Designing a minibinder against a Roseateles DUF4265 protein

The target is a DUF4265 domain-containing protein from unclassified Roseateles.

Target sequence: MAVWQFDVQLFQVSLDVPLPSGTRGEAWRLLPARFGANVALVDGWIAFGDEAGNRVDLVELEHDECELHARFDARSSDLEDFVARVCELAIQLGCQFYCDELSETIAPVPAALKHALQRSVAWRYALDPGSFLSGL

Starting binder: MAARAIYLILRFYKRLLLKAVEKGKPIEEVFTPEEIEELLEEFLEQYGVSVEEYKKVKKEYADKIEKLLRKLFEENRR

Predicted structure:
Amino acid sequence: MAVWQFDVQLFQVSLDVPLPSGTRGEAWRLLPARFGANVALVDGWIAFGDEAGNRVDLVELEHDECELHARFDARSSDLEDFVARVCELAIQLGCQFYCDELSETIAPVPAALKHALQRSVAWRYALDPGSFLSGL
Amino acid sequence: MAARAIYLILRFYKRLLLKAVEKGKPIEEVFTPEEIEELLEEFLEQYGVSVEEYKKVKKEYADKIEKLLRKLFEENRR
Repeated sequence: MAVWQFDVQLFQVSLDVPLPSGTRGEAWRLLPARFGANVALVDGWIAFGDEAGNRVDLVELEHDECELHARFDARSSDLEDFVARVCELAIQLGCQFYCDELSETIAPVPAALKHALQRSVAWRYALDPGSFLSGL
Repeated sequence: MAARAIYLILRFYKRLLLKAVEKGKPIEEVFTPEEIEELLEEFLEQYGVSVEEYKKVKKEYADKIEKLLRKLFEENRR
């Protein structure tokens, strides 16, 4: 977890409700195809994409349930493309986003997700790391 | 089950880090270890992870959690 990282959860009904049965299998099909190689951070927590950068995490739960989380590296050069790909994933899975940092629900639309990212600490750090660190 | 608890622990520390960043201070200057533990237990219970489950996960995954937390503090102090 770092200050240049922006995190959202993909959810359907509410944050308290895991994604429904069947979504875990669909995630195992979609995530490698869309985001690439995976690594298990611990058993049942799998990161797809760049472990240190832009990635989508699958958190496996009991009874074939799961959670999905997207992590954005505000320093990355492919951020706009990654925003679009995460929105496509959310739409396919019937999800919207929640950002804990902002306490906001975000529609699965690239402009909306980019706007939320631009209001984050991660974005502020990426624009001026020297000034940001001085204020610490 | 363990994965979700570990994920929530790291999410909690990210939340603390962002609060410390707003104050312009390192986490250890803003929060005592005792405050952190109390707030973490409260956070986890709010997300459906009991204190008993937390203590089990903390014991079983101590090295992994410590490694992940150490990375967090080192990366964000640079």

All structures and binding effects here are computed estimates that experiments would need to confirm.

1. Problem: Binder loop residue Pro26 makes no lasting target contact. Is Pro26Met predicted to bind better or worse than the incumbent, the best design so far? Solution: Neither; about the same. Methionine finds no steady partner either, and the starting design stays.

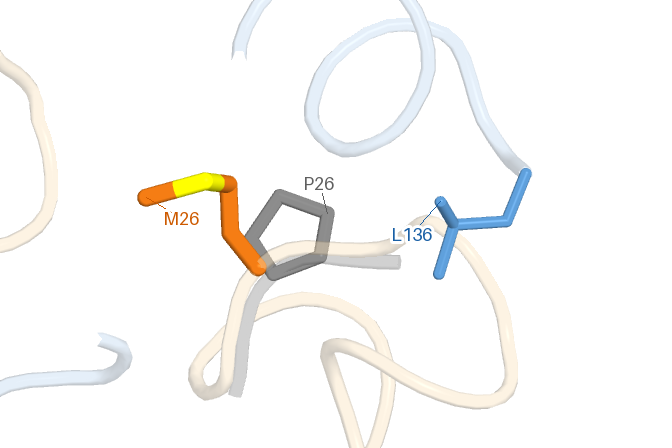
Pro26Met near target Leu136, with the old side chain gray, the new one orange and target residues blue. Throughout, dashed lines are the polar contacts of just the one model drawn; the text goes by what most predictions agree on, which may be fewer bonds.

2. Problem: On the binder's first helix, Tyr7 lies against target Trp45, Val59 and His69, hydrogen-bonding to the histidine. Binder Lys14 touches target Met1, hydrogen-bonds to Gln5's backbone and forms a salt bridge with Asp7. Does Tyr7Trp+Lys14Met weaken predicted binding? Solution: Yes, and the candidate cannot be placed reliably. Tryptophan may be too bulky, and methionine cannot make lysine's salt bridge, but either swap could be responsible.

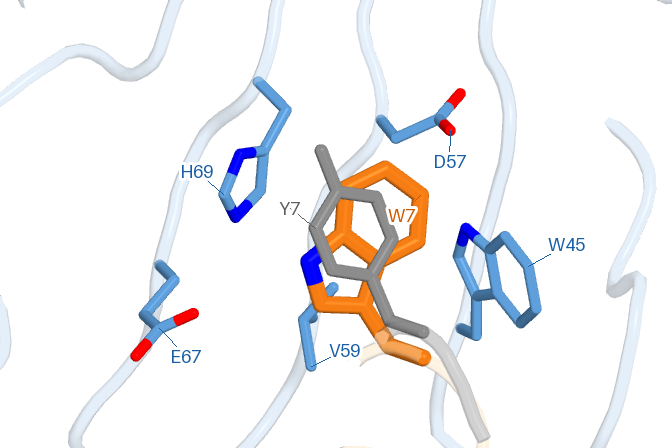
Tyr7Trp with target Trp45, Val59 and His69.

3. Problem: Binder Val21, late in the first helix, rests against target Phe132 and Leu136. Evaluate Val21Ala: better, worse or equivalent in the model? Solution: Worse, with an uncertain binding position. Alanine is probably too short to cover this hydrophobic patch.

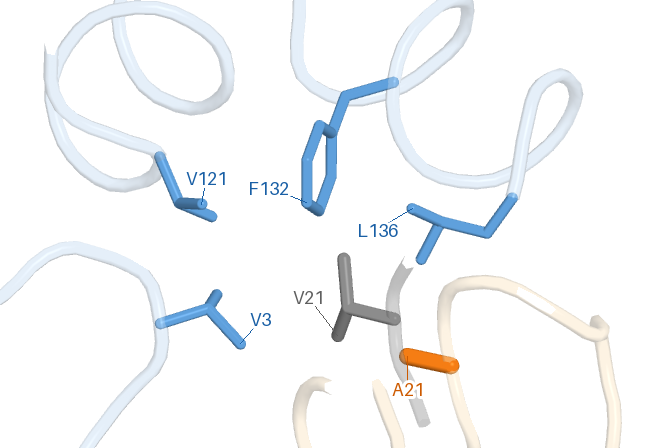
Val21Ala with target Phe132 and Leu136.

4. Problem: Binder Leu10, midway along that helix, meets target Met1 and Trp45. Would Leu10Lys be expected to bind better or worse? Solution: Worse than the incumbent, and no dependable arrangement emerges. Burying a charge between nonpolar side chains is probably costly.

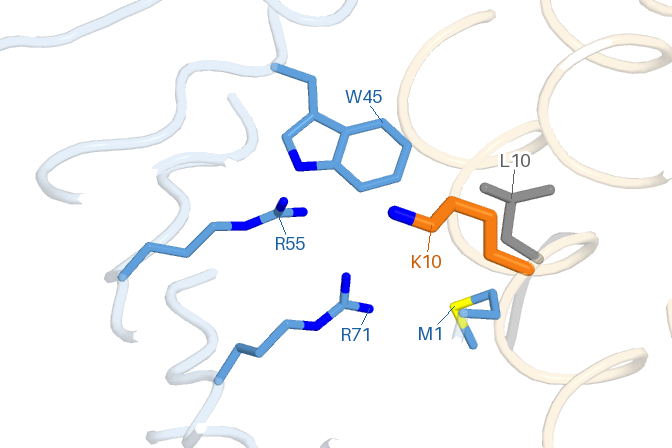
Leu10Lys with target Met1, Trp45, Arg55 and Arg71.

5. Problem: Binder loop residue Lys25 has no regular target partner. Lys25Met: keep or toss, on predicted binding? Solution: Either; binding looks unaffected. Methionine is likewise unengaged, and the incumbent stays.

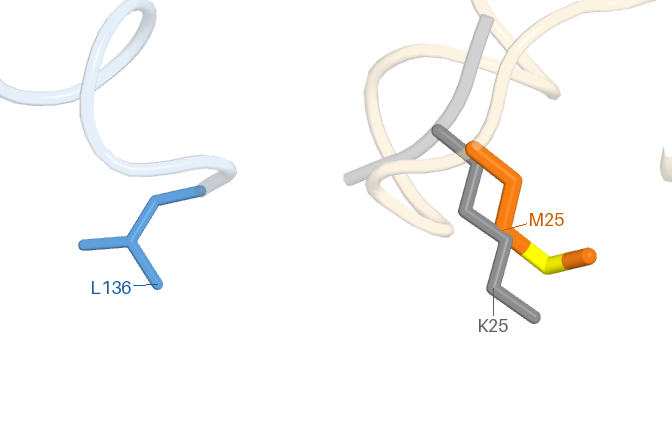
Lys25Met near target Leu136.

6. Problem: Binder Tyr7 contacts target Trp45, Val59 and His69, with a hydrogen bond to the last. Is Tyr7Phe predicted to bind better or worse? Solution: Better, and it becomes the incumbent. The ring keeps its neighbors without the hydrogen bond. Elsewhere, binder Met1 reaches target Leu61, while binder Arg11 loses its salt bridge to target Asp100. Perhaps the hydroxyl's bond did not repay the cost of removing it from water.

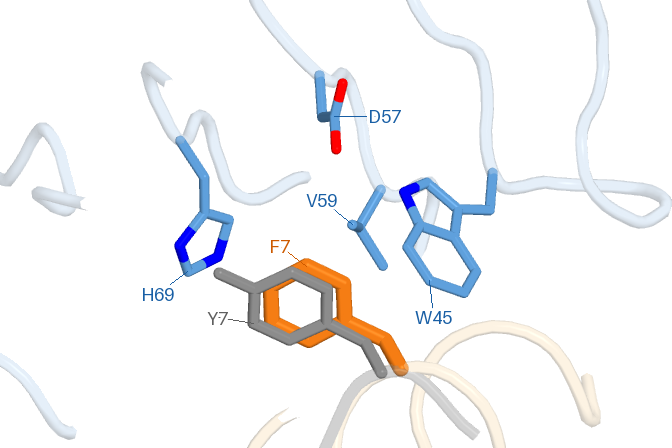
Tyr7Phe with target Trp45, Asp57, Val59 and His69.

7. Problem: Binder loop residue Gly24 has no persistent target contact. Does Gly24Asp weaken predicted binding? Solution: No, binding looks unaffected. Aspartate touches target Gly135, apparently to little benefit, and is not retained.

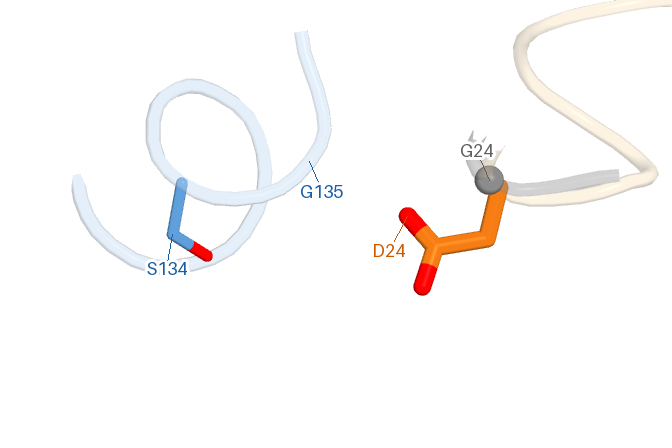
Gly24Asp with target Ser134 and Gly135.

8. Problem: Binder Ala3, early in the first helix, sits against target Gly44. Evaluate Ala3Gln: better, worse or equivalent in the model? Solution: Much worse, with no trustworthy placement. Glycine lets the helix approach the target's backbone closely, probably leaving no room for glutamine.

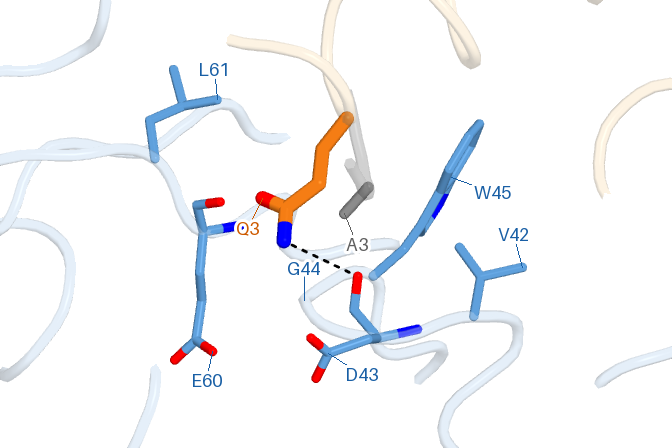
Ala3Gln with target Val42, Asp43, Gly44 and Trp45.

9. Problem: Binder Pro26 remains unengaged in its loop. Would Pro26Glu be expected to bind better or worse? Solution: Neither, so proline stays. Glutamate, like methionine, forms no stable contact, which suggests the position lies outside the interface.

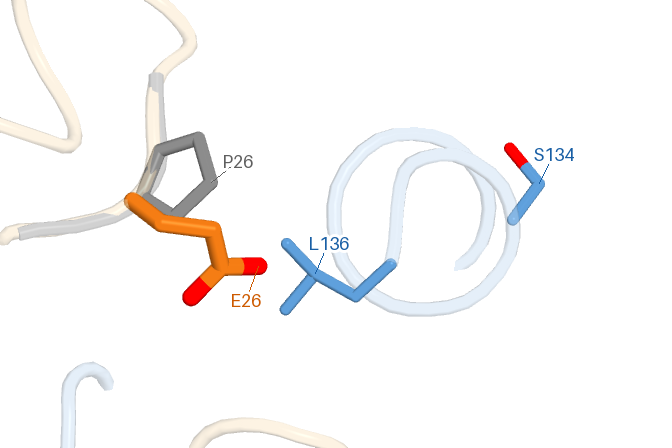
Pro26Glu near target Ser134 and Leu136.

10. Problem: In the first helix, binder Leu10 touches target Trp45, and binder Leu17 touches target Val3. Leu10Tyr+Leu17Ile: keep or toss, on predicted binding? Solution: Either; the incumbent stays. Tyrosine maintains the Trp45 contact, while isoleucine loses Val3. Binder Lys14 leaves target Met1, trades Gln5's backbone for its side chain and approaches the similarly charged Arg71. Binder Glu75 reaches target Met1. Gains and losses may cancel.

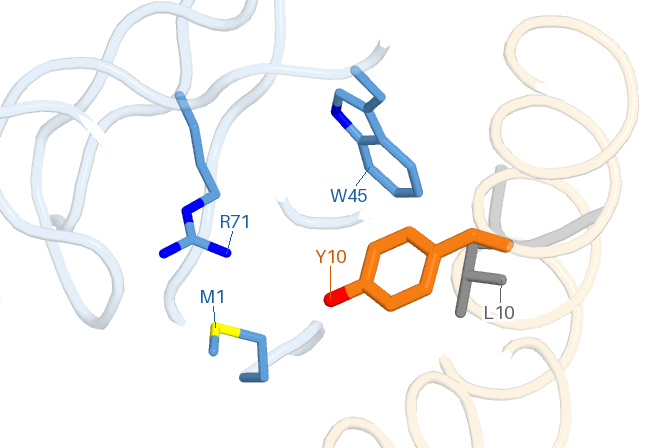
Leu10Tyr with target Met1, Trp45 and Arg71.

11. Problem: Binder Leu18, in the first helix, nestles against target Glu101 and Val121. Is Leu18Trp predicted to bind better or worse? Solution: Far worse. Tryptophan abandons both partners for target Met1. Binder Lys14 loses its backbone bond to target Gln5 and nears positive Arg71, and binder Leu17 loses target Val3. The large ring probably cannot fit leucine's space and disturbs its neighbors.

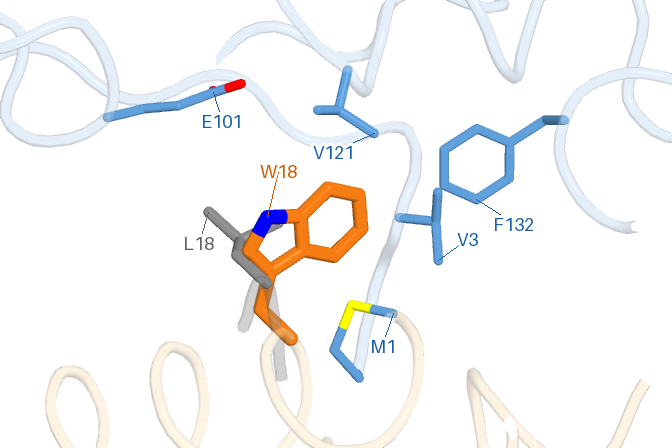
Leu18Trp with target Met1, Val3, Glu101, Val121 and Phe132.

12. Problem: Binder Leu72, in the third helix, leans on target Met1. Does Leu72Phe weaken predicted binding? Solution: No, it strengthens it, and this candidate takes over. Phenylalanine retains Met1, binder Glu75 hydrogen-bonds to that residue's backbone, and binder Leu17 meets target Ala2. The broader ring may seat the target's N-terminus more snugly.

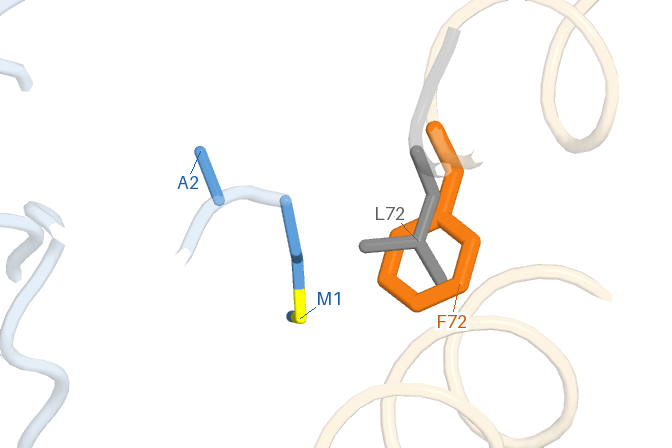
Leu72Phe with target Met1 and Ala2.

13. Problem: Binder Phe7 lies against target Trp45, Val59 and His69. Evaluate Phe7Tyr: better, worse or equivalent in the model? Solution: Worse, although the His69 hydrogen bond returns. Binder Arg11 and Lys14 gain contacts with target Asp100 and Ala2 respectively, while binder Leu17 loses Ala2. Phenylalanine thus wins in both backgrounds, supporting the idea that the hydroxyl costs more than it contributes.

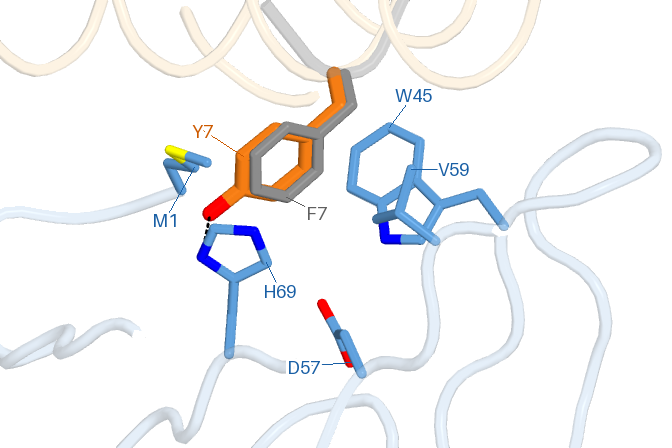
Phe7Tyr with target Trp45, Asp57, Val59 and His69.

14. Problem: Binder Arg4, early in the first helix, touches target Leu61 and forms a salt bridge with Glu67. Would Arg4Phe be expected to bind better or worse? Solution: About the same, so arginine stays. The ring spreads over target Val59, Leu61 and Glu67, perhaps making up for the lost charge pair.

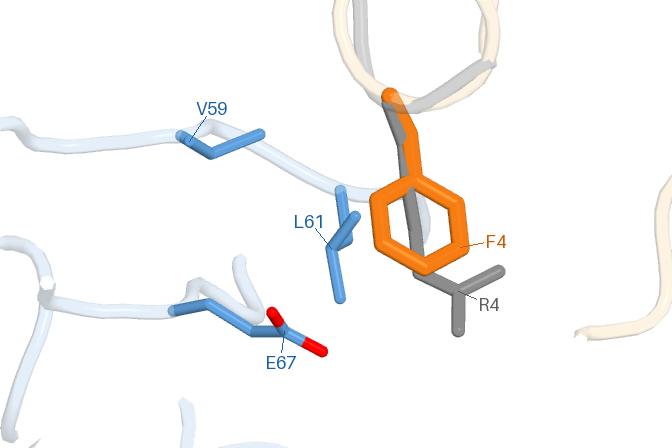
Arg4Phe with target Val59, Leu61 and Glu67.

15. Problem: The binder's terminal Met1 grazes target Glu62, and its third-helix Lys71 forms a salt bridge with target Glu51. Met1Phe+Lys71Asn: keep or toss, on predicted binding? Solution: Toss; binding worsens. Phenylalanine settles against Glu62, but asparagine has no steady partner. Losing the salt bridge is a plausible cause, though neither swap is tested alone.

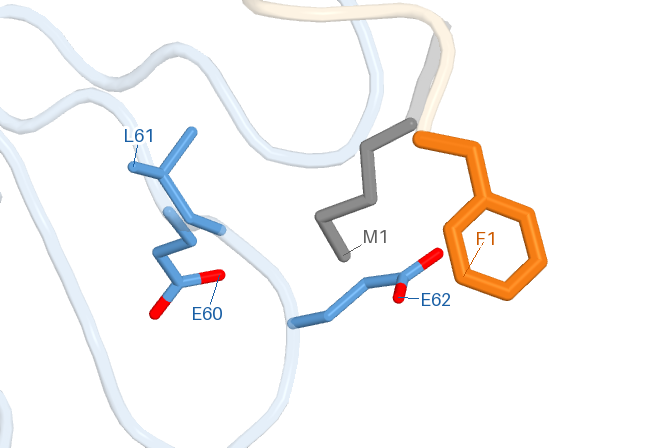
Met1Phe with target Glu60, Leu61 and Glu62.

16. Problem: Binder loop residue Gly24 now brushes target Gly135 and Leu136. Is Gly24Gln predicted to bind better or worse? Solution: Neither, and glycine stays. Glutamine only skims the same residues, consistent with a tolerant position at the interface's edge.

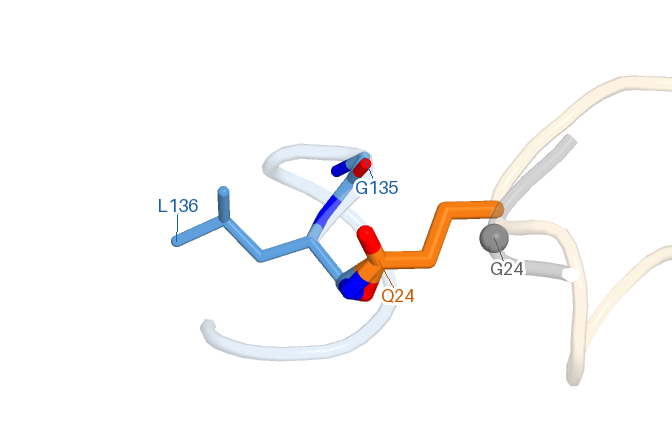
Gly24Gln with target Gly135 and Leu136.

17. Problem: Binder Ala3 still sits against target Gly44. Does Ala3Glu weaken predicted binding? Solution: Yes, greatly, and the binder's position becomes unclear. Charge repulsion from target Asp43 could contribute, but neutral glutamine also fares badly, making size the likelier shared cause.

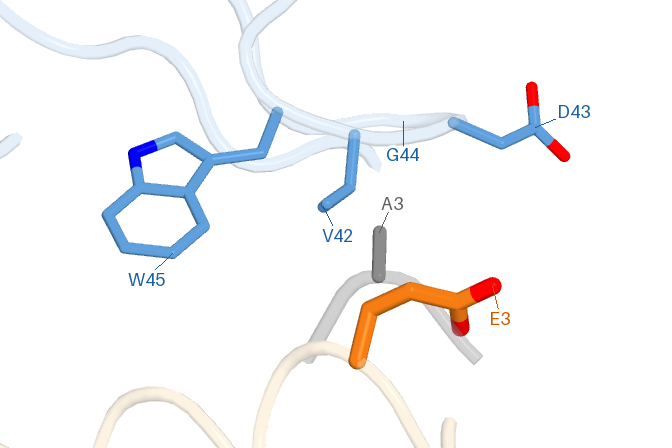
Ala3Glu with target Val42, Asp43, Gly44 and Trp45.

18. Problem: Binder Phe72 contacts target Met1, and the binder's terminal Arg78 touches target Leu133. Evaluate Phe72Tyr+Arg78Gln: better, worse or equivalent in the model? Solution: Better, and both swaps are kept. Tyrosine holds Met1 and hydrogen-bonds to target Arg71, while glutamine has no lasting contact. Binder Arg4 gains contacts with target Glu67 and Leu15's backbone, and binder Gln46 also reaches Leu15. The contacts gained with Leu72Phe disappear. The new hydroxyl bond may help, but neither swap can be credited separately.

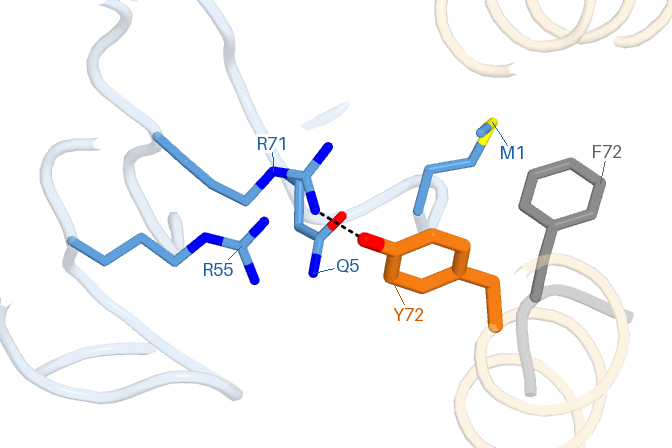
Phe72Tyr with target Met1, Gln5, Arg55 and Arg71.

This last candidate is the best overall. It carries Tyr7Phe+Leu72Tyr+Arg78Gln relative to the start and is predicted to bind far better, with a confidently modelled interface.

Final binder: MAARAIFLILRFYKRLLLKAVEKGKPIEEVFTPEEIEELLEEFLEQYGVSVEEYKKVKKEYADKIEKLLRKYFEENRQ

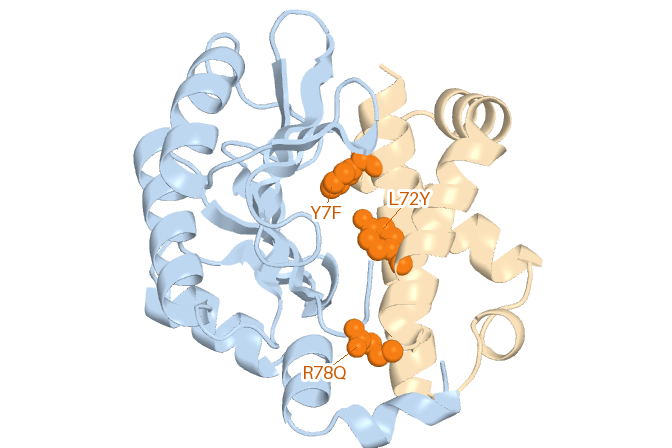
The final complex, with the target pale blue, the binder pale orange and side chains that differ from the start as orange spheres.

The predictions favor a closely fitted first helix. Binder position 3 wants a small residue such as alanine against target Gly44, and position 7 prefers phenylalanine to tyrosine against target Trp45, Val59 and His69. Position 10 suits an uncharged, largely hydrophobic side chain beside target Trp45. Leucine fits position 18 against target Glu101 and Val121, and valine fits position 21 against target Phe132. On the third helix, position 72 favors an aromatic ring against target Met1.

The modelled salt bridges from binder Lys14 to target Asp7 and from binder Lys71 to target Glu51 seem worth preserving, although each is removed only alongside another swap. Binder position 4 accepts arginine or phenylalanine, and the swaps at loop positions 24 to 26 matter little. The predictions argue against long side chains at binder position 3, a hydroxyl at 7, lysine at 10, tryptophan at 18 and shrinking to alanine at 21.